The target is a histidine kinase from Methylobacteriaceae, possibly a single domain of it.

Target sequence: MEGGLRRFTEDVLRREDAERRRIARELHDTTGQNLIAAGFELGAVERGLIDPSPQVSTALSHARSLVDASVSELRTLAYVLHPALLDEAGLGVALPTLAEGFEKRTGVRVAITVAEELAARRWLPEIEIALYRVAQEALTNVQRHSATKAARVALQPCAPGHMELVVEDGADGRPGDTLAPPVVEGAGIRGMRDRIDALGGSLVVTPRDGGFRITATVPTGAGPP

Starting binder: MSRKEELAYRIARVLARMFGDDDLYDALMENPELKEEALKVAREIIRSSKSSSFPERYINNEKALRSFIFLNLSNEDLNKMYDIMVEAKEER

Predicted complex (target, then binder):
Amino acid sequence: MEGGLRRFTEDVLRREDAERRRIARELHDTTGQNLIAAGFELGAVERGLIDPSPQVSTALSHARSLVDASVSELRTLAYVLHPALLDEAGLGVALPTLAEGFEKRTGVRVAITVAEELAARRWLPEIEIALYRVAQEALTNVQRHSATKAARVALQPCAPGHMELVVEDGADGRPGDTLAPPVVEGAGIRGMRDRIDALGGSLVVTPRDGGFRITATVPTGAGPP
Amino acid sequence: MSRKEELAYRIARVLARMFGDDDLYDALMENPELKEEALKVAREIIRSSKSSSFPERYINNEKALRSFIFLNLSNEDLNKMYDIMVEAKEER
Repeated sequence: MEGGLRRFTEDVLRREDAERRRIARELHDTTGQNLIAAGFELGAVERGLIDPSPQVSTALSHARSLVDASVSELRTLAYVLHPALLDEAGLGVALPTLAEGFEKRTGVRVAITVAEELAARRWLPEIEIALYRVAQEALTNVQRHSATKAARVALQPCAPGHMELVVEDGADGRPGDTLAPPVVEGAGIRGMRDRIDALGGSLVVTPRDGGFRITATVPTGAGPP
Repeated sequence: MSRKEELAYRIARVLARMFGDDDLYDALMENPELKEEALKVAREIIRSSKSSSFPERYINNEKALRSFIFLNLSNEDLNKMYDIMVEAKEER
């Protein structure tokens, strides 16, 4: 039972991740870049006009604003689907970029730490995407449930041959006014656990005063990282 | 040139390629005053980034830099950089 269920779960997650990656790549490599270029061309037209009518000036300004808004929306969607940075540069780049984009989008302050010995390392793609998705979901949980609107994300070694991703809300740990458990085992937590279990790892959710801590531990492969 | 300065110029080069005008970067590099303005914009973008490990390790990876630019740079900063490069080309 466990072997069959684990393989089925791995196959479903792999296909879903592949589709998200395909869509994000198309948004980034084609649509997003074309919109950025279109915005620059509109700016060039605007700079080249001499004494344009108010109607022309207003139309150009409005068109630029719509393109700028569209780029911002695509930027947000690309973060949600699959970051090209994970593929190109790994977790050491993708996690800080995720944190930065999340903070800009949501206002949740995010402190990010990637241990120096892990920052340049590349891992199997399934490890990298699983930890990235855990970080995404954990940060969404901070936004939904945290009273402090602050988070800490850390990628660090732990036991030999293992590393862990830690996400904590309420980075200060100051007197939390909320006593409600921050996490109910729902679709988000099951999804995070499923991804980590498929790698032979573990996911632990620990209540904290005023918040929670999520720790995802994964084996890093045959040797030290 | 420091590694952060080299990264800043690499970002400008990637932007010139995304703009579809190879002369923009060359014109910028030939104009010391506008080059310094572009460098200030690029340094601020790098300084504000939460990725402490990205810039120097991936300086020669254009796909990674394009993704970084798309995901991290504000439209205001992109427009500032473009305007500086176009001004440099017009002064040639």

All structures and outcomes here are computed, not measured: each effect comes from comparing how a structure prediction model scores the interfaces.

What happens when the binder takes F54Y, F70M and N79Y, in helices 4, 5 and 6?

Prediction: The substitutions make no real difference. The model cannot place either version reliably on the target, so the start remains the running best.

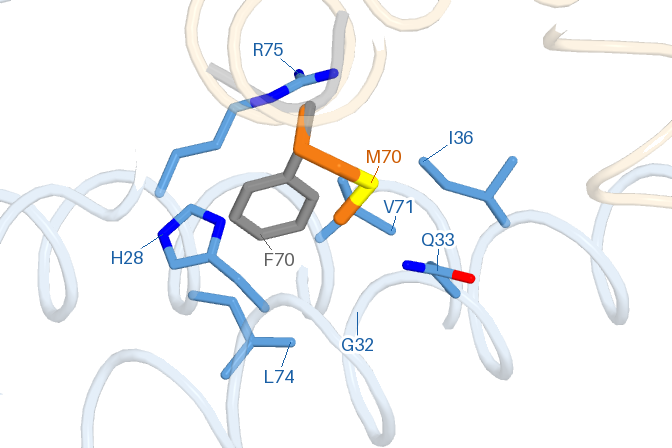
F70M with target His28, Gly32, Ile36 and Arg75; in close-ups, old side chains are gray, new ones orange and target residues blue. Dashes in these pictures mark polar contacts in a single prediction; the discussion ignores those that don't recur across predictions.

How do Y58W, N72D and L78M, in the same helices, fare?

Prediction: The design comes out behind. They enlarge a ring, add a charge and swap one hydrophobic residue for another, but with the placement still uncertain, no contact explains the result.

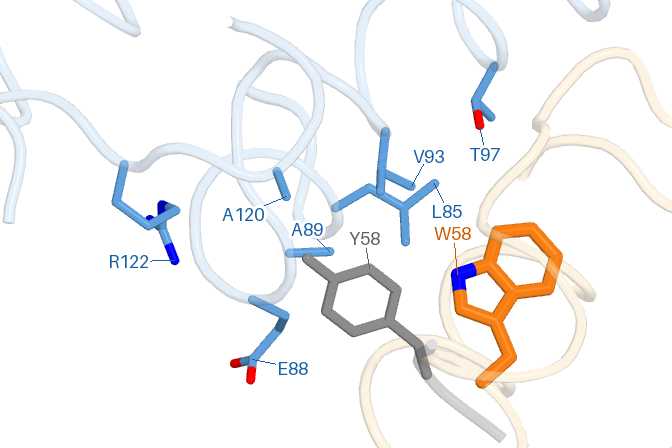
Y58W with target Glu88, Ala89 and Val93.

What if helix 5 takes R66L, F68I and L71E?

Prediction: The variant is inferior by the score. It loses a positive charge and a ring and gains an acid, and still finds no dependable position.

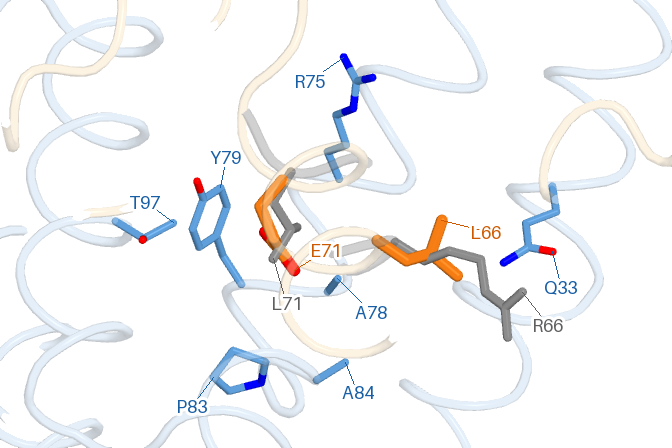
L71E and R66L with target Gln33, Arg75, Pro83 and Ala84.

What about S53I in helix 4, F70S and N72E in helix 5, and V86E in helix 6?

Prediction: Binding is less likely, by the model. The docking remains unresolved, so the cause is unclear.

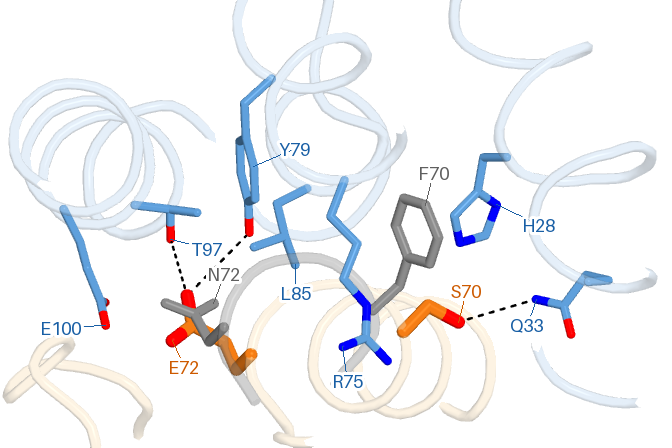
F70S and N72E with target His28, Arg75 and Thr97.

Does pairing F54W in helix 4 with R66T in helix 5 matter?

Prediction: The score is essentially level. A larger ring and a lost charge leave the binder unsettled, and the start stays the running best.

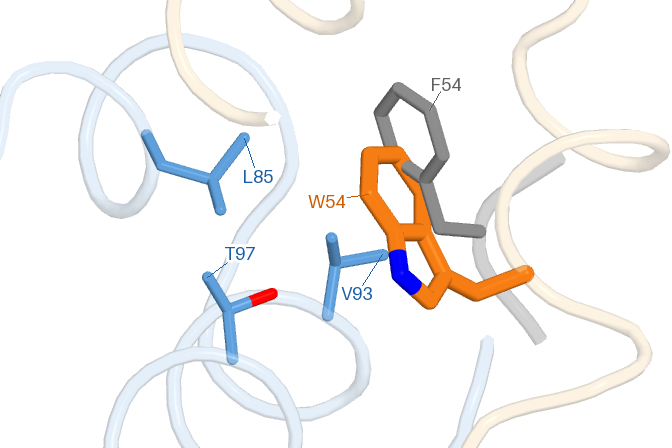
F54W with target Leu85, Val93 and Thr97.

What comes of S51A in helix 4 together with L71E and N79Y?

Prediction: This step comes out ahead and becomes the running best. The binder now has a credible position. Its Glu71 lies against target Tyr79, Pro83 and Leu85 and hydrogen-bonds to the backbone of Ala84 and Leu85, plausibly because a carboxylate suits exposed backbone NH groups. The binder's own Tyr79 rests on target Gly39, Phe40, Arg64 and Asp68, hydrogen-bonding to the last, while Ala51 only grazes target Thr97. L71E and N79Y each appeared earlier without a gain, so they may need each other or Ala51.

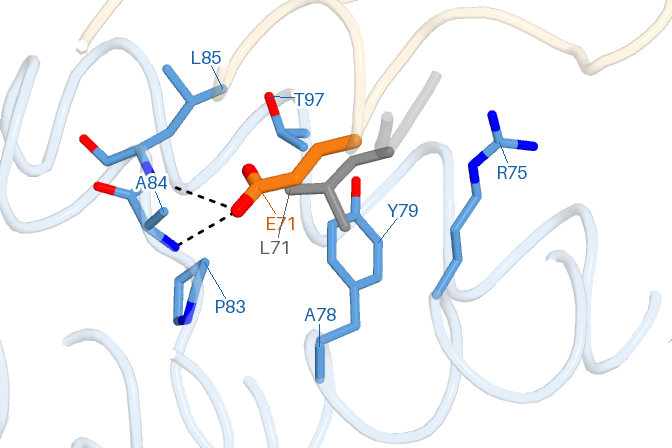
L71E with target Tyr79, Pro83, Ala84 and Leu85.

What does adding P55L in helix 4, with F70M and N72A in helix 5, do?

Prediction: Predicted affinity is far higher, and all three are carried forward. Binder Met70 keeps the phenylalanine's contacts with target His28, Gly32 and Arg75 and adds Gln33 and Ile36; its flexibility may fit this surface better once the binder is anchored. Leu55 touches target Val93 as proline did, but should suit a helix better. Ala72 sheds faint contacts with target Leu85, Glu100 and Lys104. Binder Phe19 replaces Met18 against target Gln33, and binder Lys50 reaches target Pro96. The credit cannot be divided.

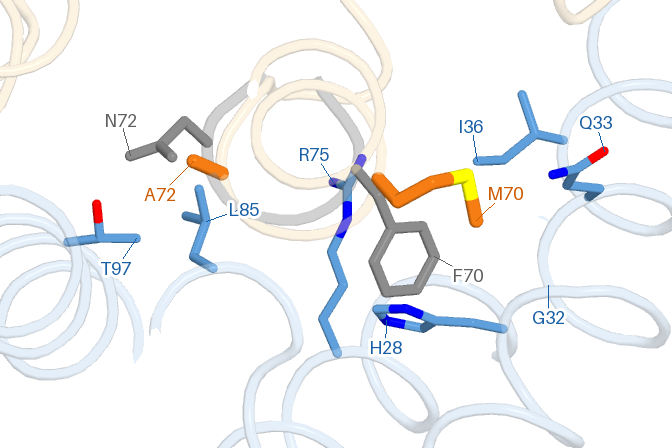
F70M and N72A with target His28, Gly32, Gln33, Ile36 and Thr97.

How does the design respond to K63F in helix 5 and S74L in the following loop?

Prediction: The pair is strongly harmful, and the model loses track of where the binder sits. Binder Lys63 lay against target Glu88, and Ser74 brushed target Arg75. Hydrophobic side chains probably suit these charged neighbours poorly, though either substitution could be responsible.

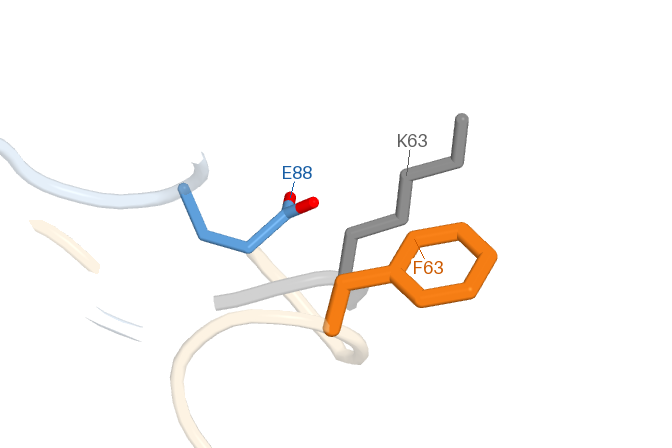
K63F with target Glu88.

What about L15M in helix 1 and F68Y in helix 5?

Prediction: They are harmless but bring no gain, and are not kept. Binder position 15 still skims target Phe40, and the ring at 68 still meets target Leu85, with no target hydrogen bond for its hydroxyl.

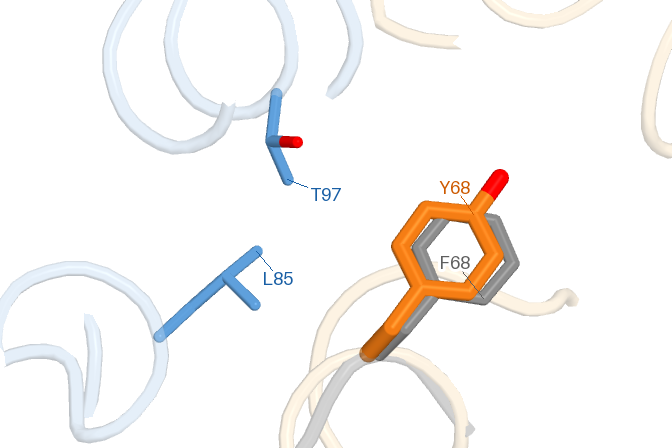
F68Y with target Leu85 and Thr97.

What follows from F54Y in helix 4 with S67A in helix 5?

Prediction: The design is superior by the score and becomes the running best. Binder Tyr54 keeps the ring's contacts with target Gly92, Pro96, Val114 and Ala119, adds Val93, and hydrogen-bonds to the Val114 backbone. Ala67 sits against target Ala84 and Leu85 as serine did, and may match that nonpolar patch better. Together they seem to outweigh the lost salt bridge between binder Arg57 and target Glu116.

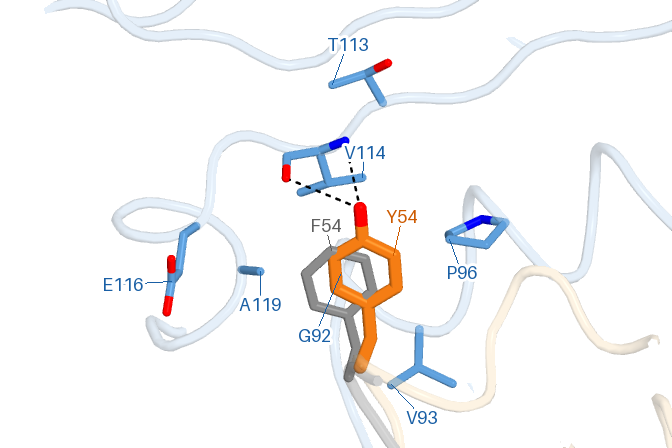
F54Y with target Gly92, Val93, Pro96, Val114 and Ala119.

What is the effect of E5D, D21L and I46L, in helices 1, 2 and 3, plus L73T in a loop?

Prediction: Binding is more likely, by the model, and all four join the running best. The substituted residues explain little: binder positions 5 and 46 stay off the target, Leu21 just reaches target Phe40, and Thr73 keeps the leucine's backbone hydrogen bond to target Arg75. The benefit may be indirect, since Arg75 trades a bond to binder Ile69 for one to binder Asn75, and binder Val86 meets target Arg47.

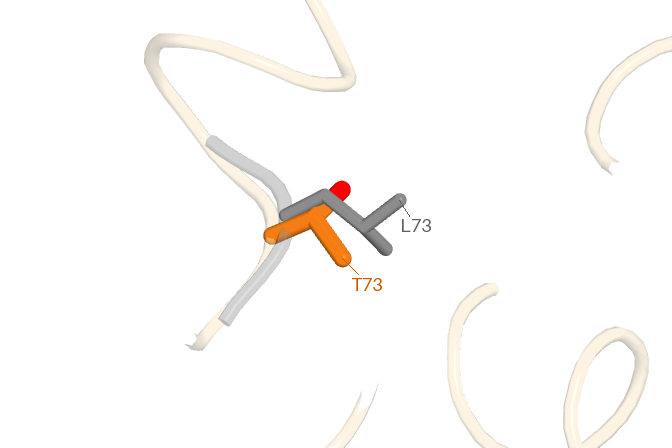
L73T, with no target residue near enough to draw.

How does M18R in helix 1 do alongside E56Q and Y58N in helix 4?

Prediction: Predicted affinity is lower. Where methionine hardly reached target Gln33, binder Arg18 hydrogen-bonds to it and forms a salt bridge with target Asp29. But Asn58 gives up the tyrosine's packing against target Ala89 and Val93 and its bond to the Ala89 backbone, and several other contacts slip. Position 56 stays clear of the target.

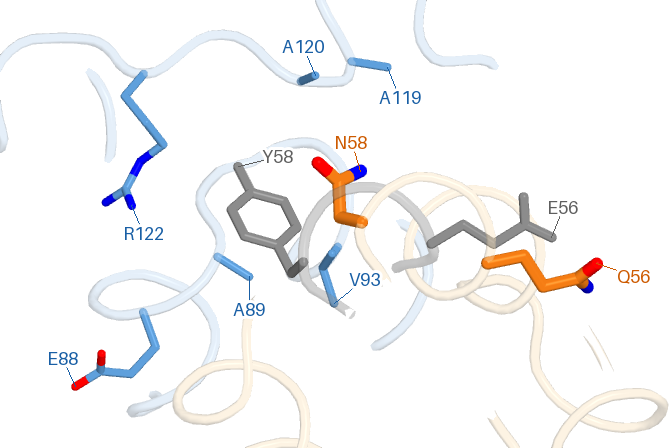
Y58N and E56Q with target Glu88, Ala89, Val93 and Ala120.

And M18R with V86A in helix 6?

Prediction: This variant falls far behind. Binder Arg18 again bonds to target Gln33, but the smaller Ala86 largely withdraws from target Arg47, and binder Leu55 leaves target Val93. New polar contacts, including binder Ser49 to target Glu100, apparently do not make up for the lost packing.

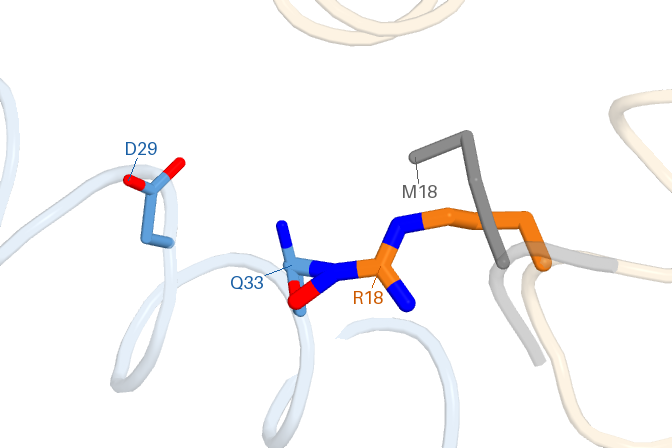
M18R with target Asp29 and Gln33.

What if F19L, Y54K, R66S and L78W, in helices 1, 4, 5 and 6, come together?

Prediction: The design is much less likely to bind, by the model. Binder Leu19 keeps target Phe40 but loses Gln33 and Ile36. Lys54 gains a salt bridge with target Glu116 while abandoning Val93, Pro96 and Val114. Ser66 drops a faint touch on target Gln33, and Trp78 adds target Arg75 to Ile36 and Phe40. Losing the rings at 19 and 54 is a plausible cause, though neither is isolated.

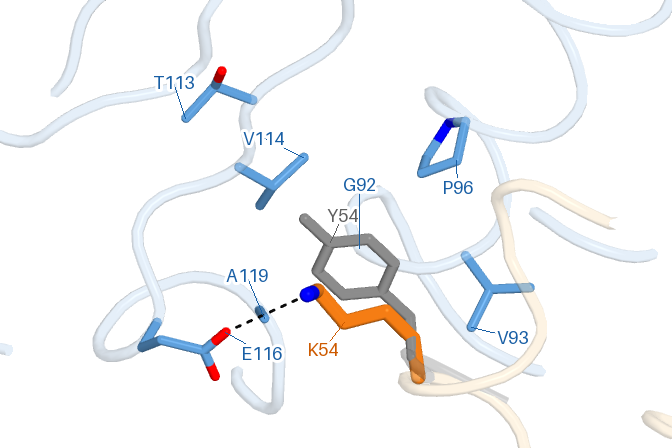
Y54K with target Gly92, Pro96, Val114, Glu116 and Ala119.

What do Y9E in helix 1, K40E in helix 3 and N60D in a loop do?

Prediction: The score hardly moves, and the running best stands. None of these binder positions holds a lasting contact before or after, which probably explains why the added negative charge is tolerated.

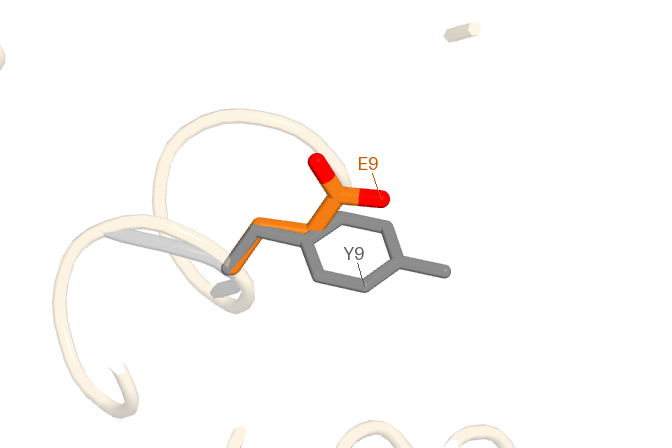
Y9E, with no target residue near enough to draw.

What happens when Y54F, A67S and Y79N restore starting residues?

Prediction: The reversal is harmful. Binder Phe54 retains the ring's packing but cannot bond to the target's Val114 backbone, and Ser67 keeps the same neighbours. Asn79 only brushes target Phe40 and Arg64, losing Gly39 and the bond to Asp68. This supports the three replaced residues as a group.

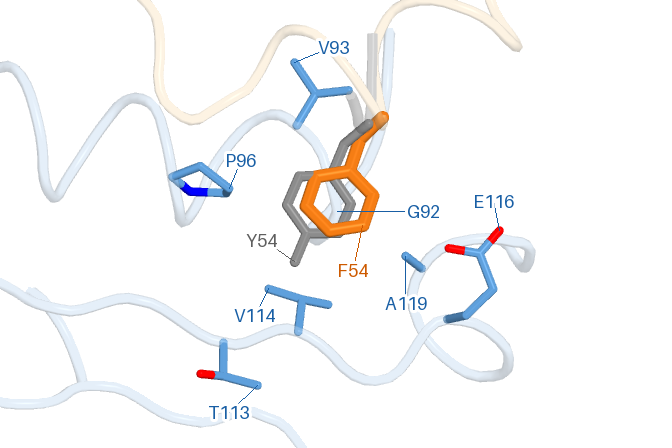
Y54F with target Gly92, Val93, Pro96 and Val114.

How do M18R and E56Q fare as a pair?

Prediction: They come out behind. Binder Arg18 engages target Asp29 and Gln33, and Gln56 stays off the target, so the contacts do not explain the loss. With Tyr58 intact here, Y58N need not have caused the earlier decline. Arg18 is a suspect, though it is never tried alone.

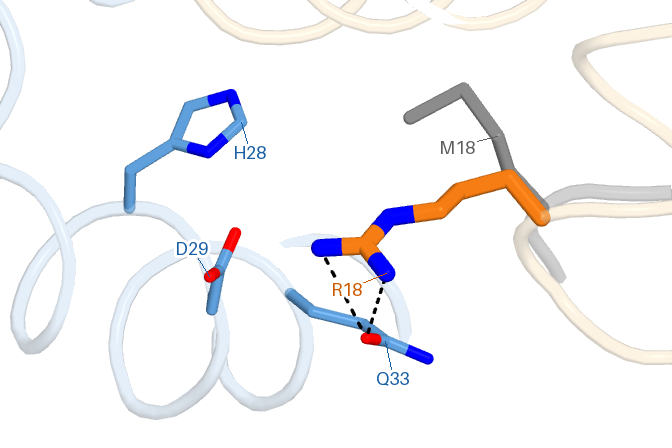
M18R with target His28, Asp29 and Gln33.

The overall best, far ahead of the start in the prediction and with a confidently modelled interface, carries E5D, D21L, I46L, S51A, F54Y, P55L, S67A, F70M, L71E, N72A, L73T and N79Y.

Final binder: MSRKDELAYRIARVLARMFGLDDLYDALMENPELKEEALKVAREILRSSKASSYLERYINNEKALRAFIMEATSNEDLYKMYDIMVEAKEER

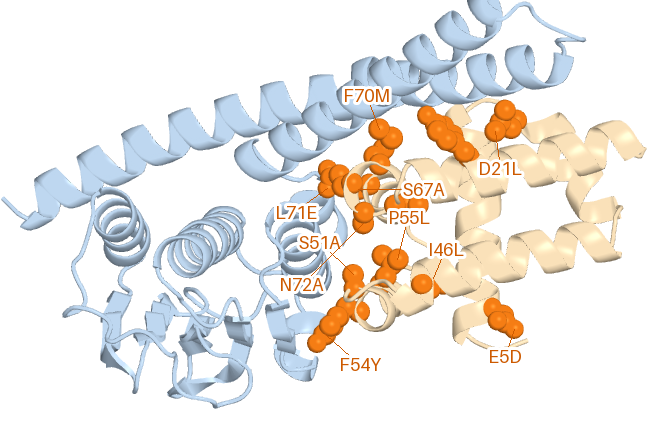
The whole final complex, with the target pale blue, the binder pale orange and side chains that differ from the start as orange spheres.

The predictions favor a binder that combines nonpolar packing with hydrogen bonds to the target's backbone. Binder Tyr54 and Tyr58 do both, around target Val93, Pro96, Val114 and Ala89, helped by Leu55. At target Ala84 and Leu85, they favor a small Ala67 and an acidic Glu71. Flexible Met70, aromatic Phe19 and Tyr79, and hydrophobic Leu78 cover the surface from target His28 to Phe40, with Tyr79 also bonding to Asp68.

Around these, binder Lys50 pairs with target Glu103, Lys63 lies by Glu88, Asp83 and Val86 meet Arg47, and the Thr73 backbone and Asn75 hold Arg75.

The predictions argue against arginine at binder position 18, hydrophobic residues at 63 and 74, removing the rings at 19, 54 or 79, and shrinking Val86, although each was tried only with other substitutions. A new salt bridge is not enough to make a design come out ahead.